# Fitting a helical minibinder to a MarR family regulator

A surface that mixes greasy side chains with amides and charges poses a double problem: a binder must cover the hydrocarbon without stranding polar groups away from water. The target here, a MarR family transcriptional regulator from [Eubacterium] brachy, offered such a surface to a 66-residue minibinder.

Target sequence: MNYDKAIDEMLFLTHRLHSTALKDAVNLHRGELAILGYLHDKQSTVTPSALSDFMKISTARVTASLNTLEKKGFITRCHSQDDRRKVNVAITALGSETFVKIQENVKNNYRQLFNILGENDVKELIRILKRICDSTEW

Starting binder: PETLVEKLRRARDSFARQLAEKYGPDKAFRILYGDDDDDDDDDEEMIALAPMYNLLKRILAILSSQ

Co-folded model of the target and the binder:
């Protein structure tokens, strides 16, 4: 079974679930992982304010996660020349490589799940999750 | 015939066993039933595996409440 399309749908849905009844379950991802993914996809520097907006958490929570990621060597921070209070955040090569390894492990875990479910129940699970994401009555 | 909910439970339990086998019962117990830990030594497999277990647990809770 090739589940690549269903895996992509699950990754998209779990990203979207943070604003639904499943938001606590979606926050099972460590905040650090979400930051790494965002920076990996952007391929440019961003501000902590942009990260706060993306993650829907306080800038204090973002700053704590950035401290951890910098300690691990996964990001760099530098101050803007125009405003030393502004910080530009970028992913390192180590951070990007680490994110890719984590992402492949996540995909492999979805393949294991989908092999247990089988094709029809994968479709049913995705249908249920889409309904939760799109419903205004939940 | 096994239902979707029964398959999801079996999958959840399979991921819990993988955690226990790879990291030992004490660390797996803290991940599954204790505090969100602060272990900076988590490897790439742990980071991917624990969220899968927790996602399945929440999906099952939602499906059981309906």

All structures and outcomes were computed, and none was confirmed by experiment. Each design was made from, and compared with, the best one so far, called the template. Mutations always refer to the binder.

## The flanking helices

The binder initially met the target mainly through helices 1 and 3. The predicted effect of the first design, K7V/L8W/E45H/Q66M, was a large reduction in binding. No reliable pose emerged. In helix 1, Lys7 had formed a salt bridge with the target's Asp121 and a hydrogen bond to the backbone of Leu117, a residue that the binder's Leu8 also touched. Valine can make neither bond, and tryptophan needs far more room than leucine, but the four mutations could not be assessed separately.

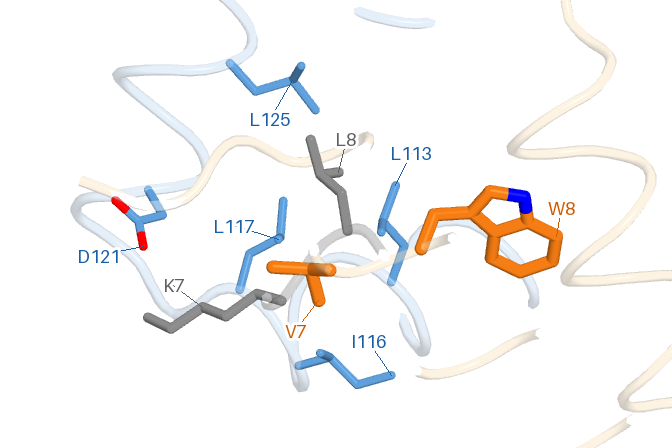
K7V and L8W laid onto the template's pose near Leu117 and Asp121, with old side chains gray, new ones orange and target residues blue. These views use one predicted model apiece and draw its polar contacts as dashes; some don't hold up in repeat predictions, and the text doesn't count them.

Binding under R58S was predicted to be severely impaired, and the binder could not be placed with confidence. Arg58, in helix 3, had rested against the target's Ala25. Serine is much shorter and less inclined to form a helix, yet that modest contact hardly explained so large a loss.

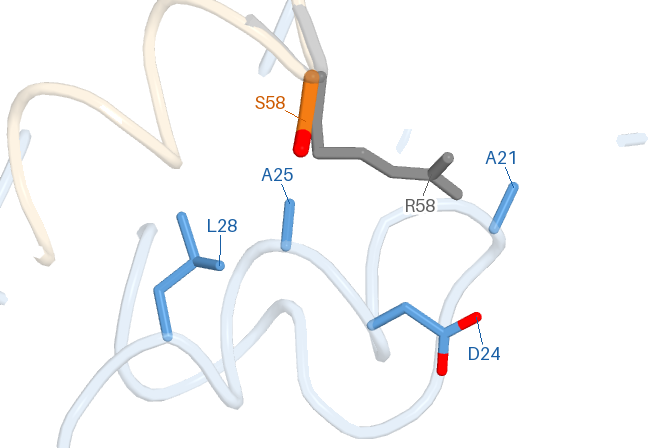
R58S superimposed on the template's pose near the target's Asp24, Ala25 and Leu28.

Adding E45L/R58Q/I62F/Q66L was expected to make binding much weaker. Again there was no dependable pose. Besides replacing Arg58, this design changed Ile62, which had lain against the target's Leu22 and Ile132, and Gln66, which had touched Trp138. No single cause could be identified.

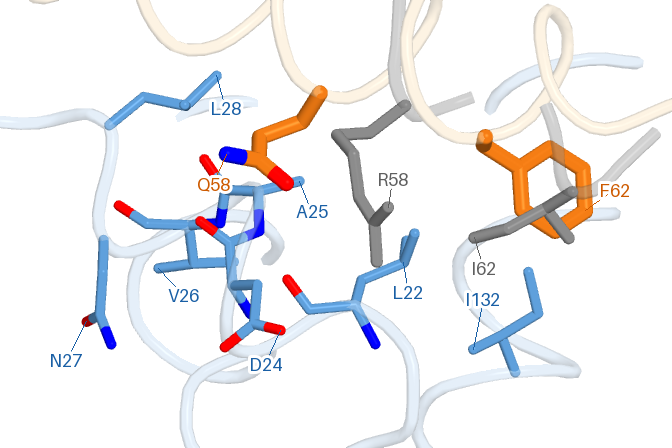
R58Q and I62F overlaid on the template's pose near the target's Leu22, Ala25 and Ile132.

With F15V, the model indicated that the target would be held far more weakly. Phe15 of helix 1 had spread its ring across the target's Asn109, Gln112 and Leu113. A flat ring can cover both a leucine and the nonpolar stretches of amide side chains. Valine probably covered too little, although the complex was too uncertain to inspect.

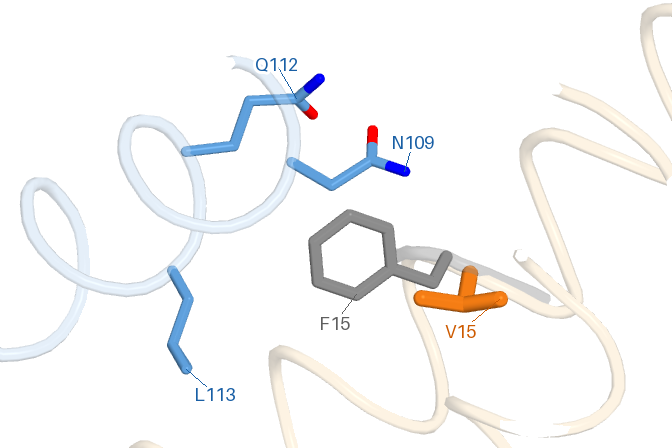
F15V laid onto the template's pose beside the target's Asn109, Gln112 and Leu113.

The R10K/D42K/L56T/R58I variant was a much weaker predicted binder than the template and found no convincing pose. Arg10 and Asp42 had made little or no contact, whereas Leu56 had sat against the target's Leu113. A small, polar threonine may have served poorly there, though Arg58 was also replaced. The starting binder remained the template.

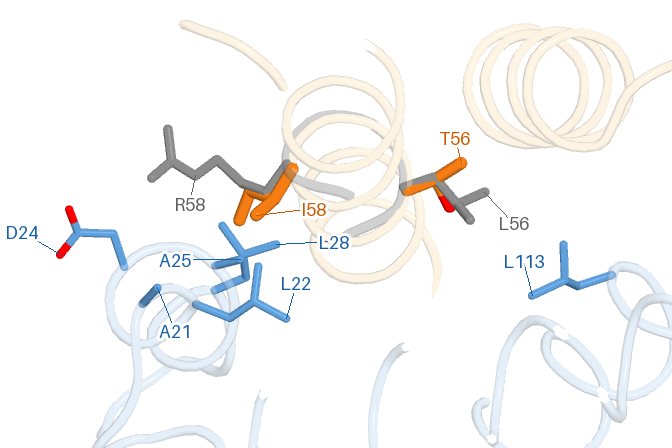
R58I and L56T placed on the template's pose, with the target's Ala25 and Leu113.

## Along helix 3

The binder was next altered by P51M, and its modelled grip on the target tightened. Pro51 had only grazed the target's His29. Methionine reached Arg30, Leu33 and Val106 and made a backbone hydrogen bond to Arg30, while the binder's Met52 gained contact with Leu113. Proline lacks an amide hydrogen and has little reach, so both backbone and side chain may have benefited. The gain came despite the loss of the binder's Asp40 salt bridge to Lys71, its Glu44 contact with Thr98 and its Arg58 contact with Ala25. This design became the template.

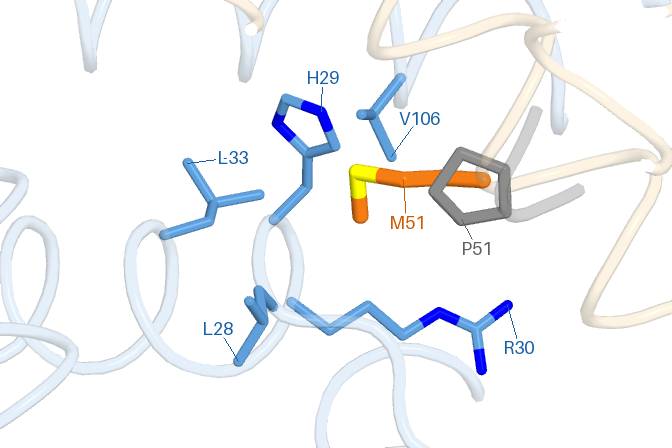
P51M among the target's His29, Arg30, Leu33 and Val106.

The computed effect of L55F/R58S/A61K/I62F was a further improvement, and all four mutations were carried forward. Phe55 kept leucine's contact with the target's Thr14 and exchanged Tyr110 for Leu129. Phe62 touched Leu22 and Trp138 as well as Ile132, the only partner of the isoleucine in this template. Ser58 gave up arginine's contact with Leu22 but lay against Ala25 and hydrogen-bonded to its backbone. Lys61 had no lasting partner.

Larger rings plausibly filled this hydrophobic region better, but no mutation could be credited alone. R58S had been very damaging in the starting binder, so its effect evidently depended on the surrounding sequence.

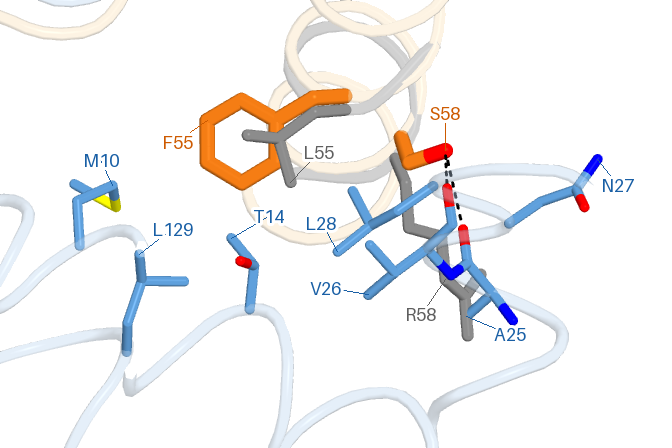
L55F and R58S near the target's Thr14, Ala25 and Leu129.

Predicted binding under A48V was impaired. Ala48 had fitted against the target's Asn105 and Val106, with a backbone hydrogen bond to Asn109. Valine touched all three but lost that bond. The binder's Ile47 and Met51 also lost contact with Ile102 and Val106, respectively, although Phe55 gained Met10. The branched side chain probably wedged apart surfaces that alanine had allowed to meet.

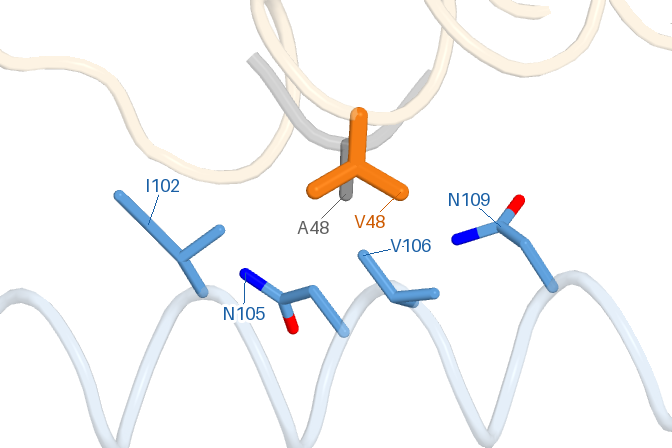
A48V facing the target's Asn105, Val106 and Asn109.

## The acidic loop and the helix faces

Adding D41E made essentially no difference to computed binding, and the template was retained. Neither aspartate nor glutamate at this loop position contacted the target consistently, and the charge was unchanged.

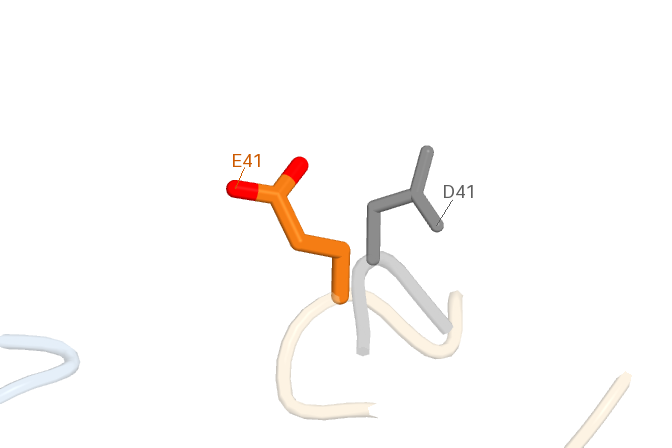
D41E, with no target residue near enough to be drawn.

With A11L/F15K/A48I/S58I, the target was expected to be held much more weakly. The pose shifted. Lys15 hydrogen-bonded to the target's Asn109 but lost the ring's packing, Ile48 lacked alanine's backbone bond, and Ile58 no longer held Ala25. Leu11 added a contact with Leu113, yet the binder's Leu4 and Leu8 left Leu117, and Lys7 left Ile116. New contacts elsewhere, including a salt bridge from the binder's Glu44 to Lys101, apparently could not compensate.

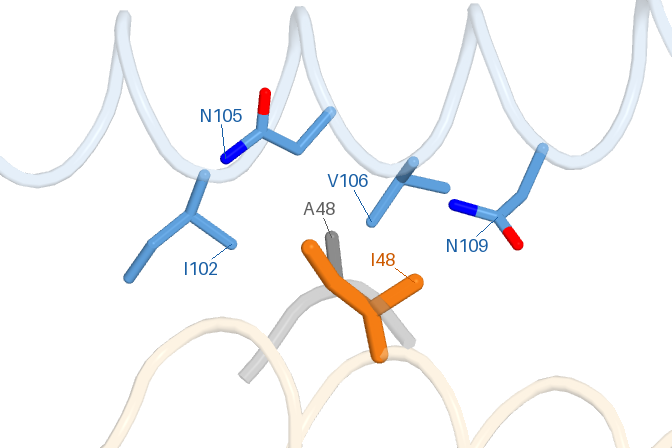
A48I beside the target's Ile102, Asn105, Val106 and Asn109.

The L4N/L8I/F15L/L49H variant was modelled as a far weaker binder than the template, with no trustworthy pose. It changed three contact residues of helix 1 together. Leu4 had touched the target's Leu117, Asp121 and Glu124, and Leu8 had shared Leu117. Polar asparagine at position 4 or loss of the Phe15 ring could each have loosened this helix.

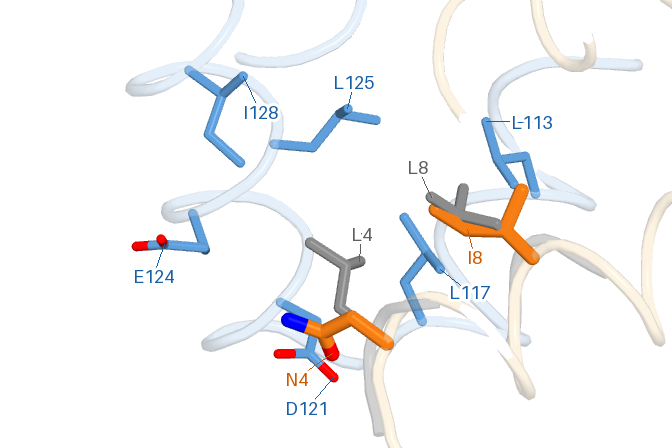
L4N and L8I laid onto the template's pose near the target's Leu117, Asp121 and Glu124.

The binder was then altered by F15Y/D38Q/E45R/L49Y, which greatly loosened its predicted grip. Tyr15 hydrogen-bonded to the backbone of the target's Asn109 and Leu113 but no longer lay against Gln112. Tyr49 settled against Asn109, while positions 38 and 45 still made little or no contact. The pose moved, and the binder's Ala11 lost Ile116. Accommodating the hydroxyl of Tyr15 may have displaced helix 1, though that mutation was never tested alone.

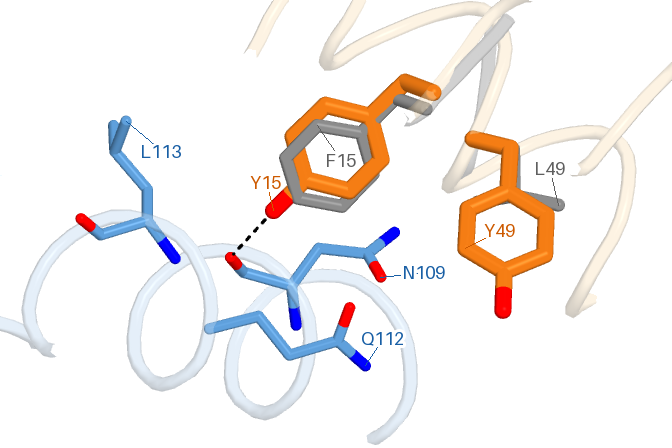
F15Y and L49Y around the target's Asn109, Gln112 and Leu113.

The calculated effect of L4M/D39E/F55M/L56E was a steep reduction in binding, and the pose could not be established. Phe55 had touched the target's Thr14 and Leu129, and Leu56 had touched Leu113. Burying glutamate against a leucine is costly and was a plausible cause, but the methionines at positions 4 and 55 may also have contributed.

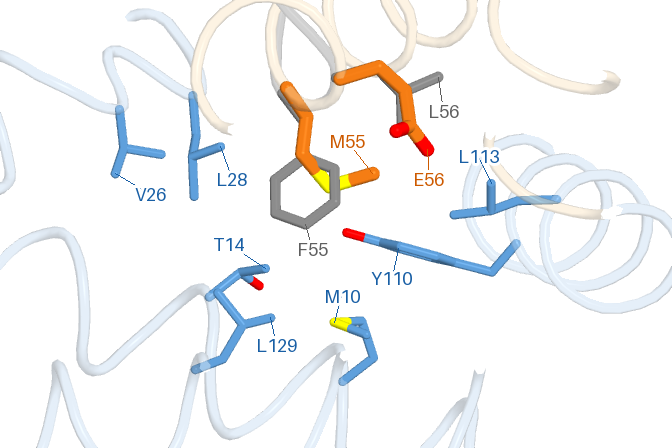
F55M and L56E superimposed on the template's pose near the target's Thr14, Leu113 and Leu129.

## Around the margins of the contact surface

Binding under E45V was predicted to stay about the same. Like glutamate, valine only brushed the target's Asn105, so its hydrophobic surface probably found little to cover.

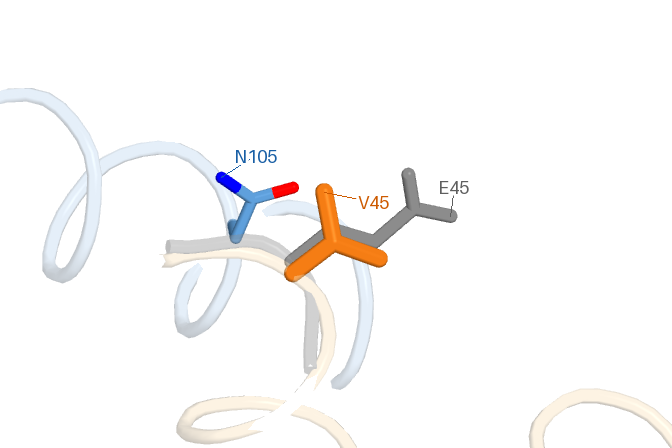
E45V next to the target's Asn105.

Adding D37T likewise left expected binding about the same. This loop position had no stable partner on the target before or after its charge was removed.

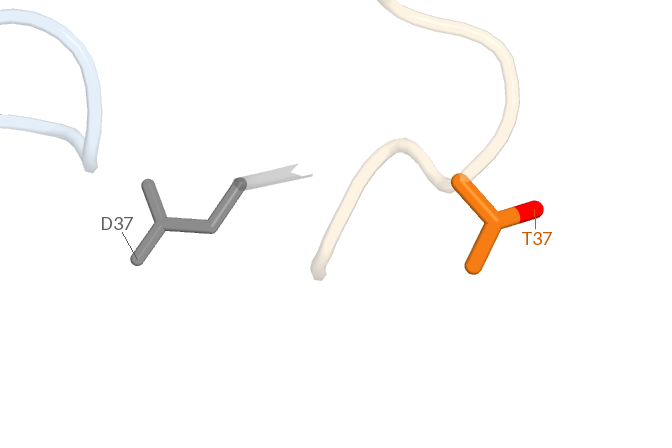
D37T, with the old binder laid onto the new pose and no target residue close enough to show.

With E45K, the target was predicted to be held about as tightly as before. Lysine too merely skimmed the target's Asn105. Since acidic, nonpolar and basic residues scored alike, position 45 appeared to contribute little. None of these three mutations was kept.

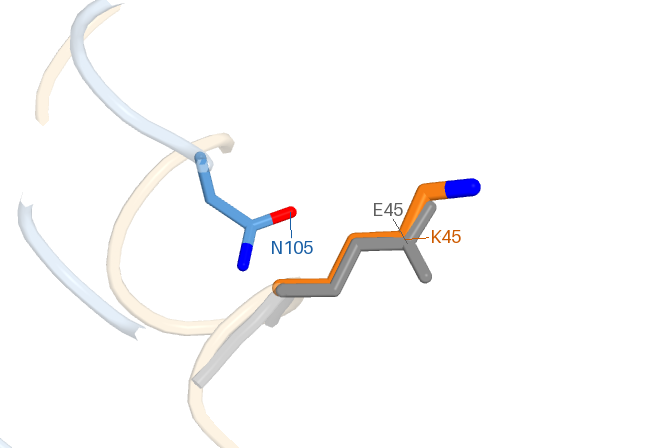
E45K alongside the target's Asn105.

The I59L variant was a stronger predicted binder than the template and replaced it. Ile59, in helix 3, had by then only lightly touched the target's Leu125 and Leu129, whereas leucine packed against Leu22. The binder's Phe55 lost Leu129, and its Leu63 lost Ile128. Because the two side chains are isomers, the advantage probably came from shape: leucine branches farther from the backbone and also suits a helix better.

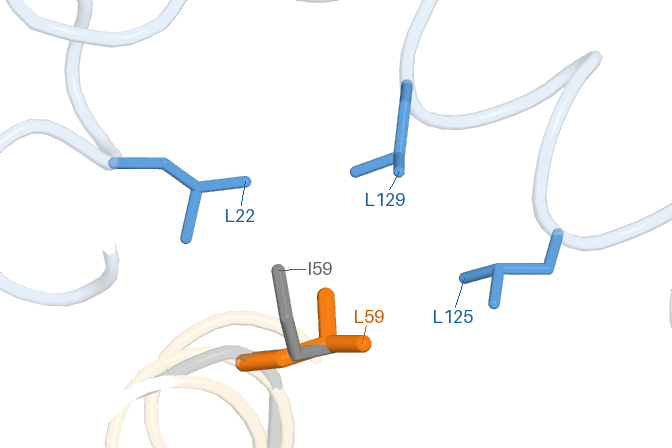
I59L among the target's Leu22, Leu125 and Leu129.

## What the target asks of a binder

The best design carried P51M/L55F/R58S/I59L/A61K/I62F. Its interface was modelled with confidence, and its predicted binding far exceeded that of the starting binder.

Final binder: PETLVEKLRRARDSFARQLAEKYGPDKAFRILYGDDDDDDDDDEEMIALAMMYNFLKSLLKFLSSQ

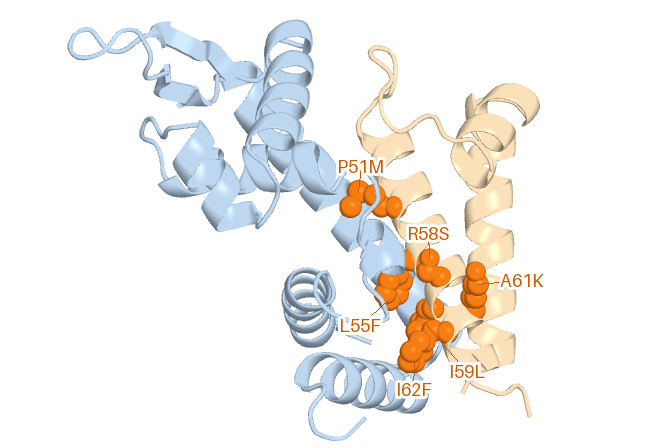
The final complex, with the target pale blue, the binder pale orange and side chains that differ from the start as orange spheres.

On helix 1, the predictions favored keeping Leu4 and Leu8 against the target's Leu117, Lys7 paired with Asp121, and phenylalanine at position 15 over Asn109 and Gln112. Only position 15 was tested alone, and every design that replaced it fared far worse.

On helix 3, they favored a small alanine at position 48, methionine at 51 reaching the target's Leu33 and Val106, and leucine at 59 against Leu22. Met52 and Leu56 covered Leu113. Phe55 near Met10, Ser58 at Ala25 and Phe62 against Ala21, Leu22 and Ile132 were supported only as part of a group. Binder positions 37, 41 and 45 tolerated the single mutations tried.

The predictions argued against branched bulk at position 48, against giving up the Phe15 ring and, less directly, against polar residues at 56. Overall, they favored well-shaped hydrophobic side chains where there was room, and a small one where the two proteins approached closely.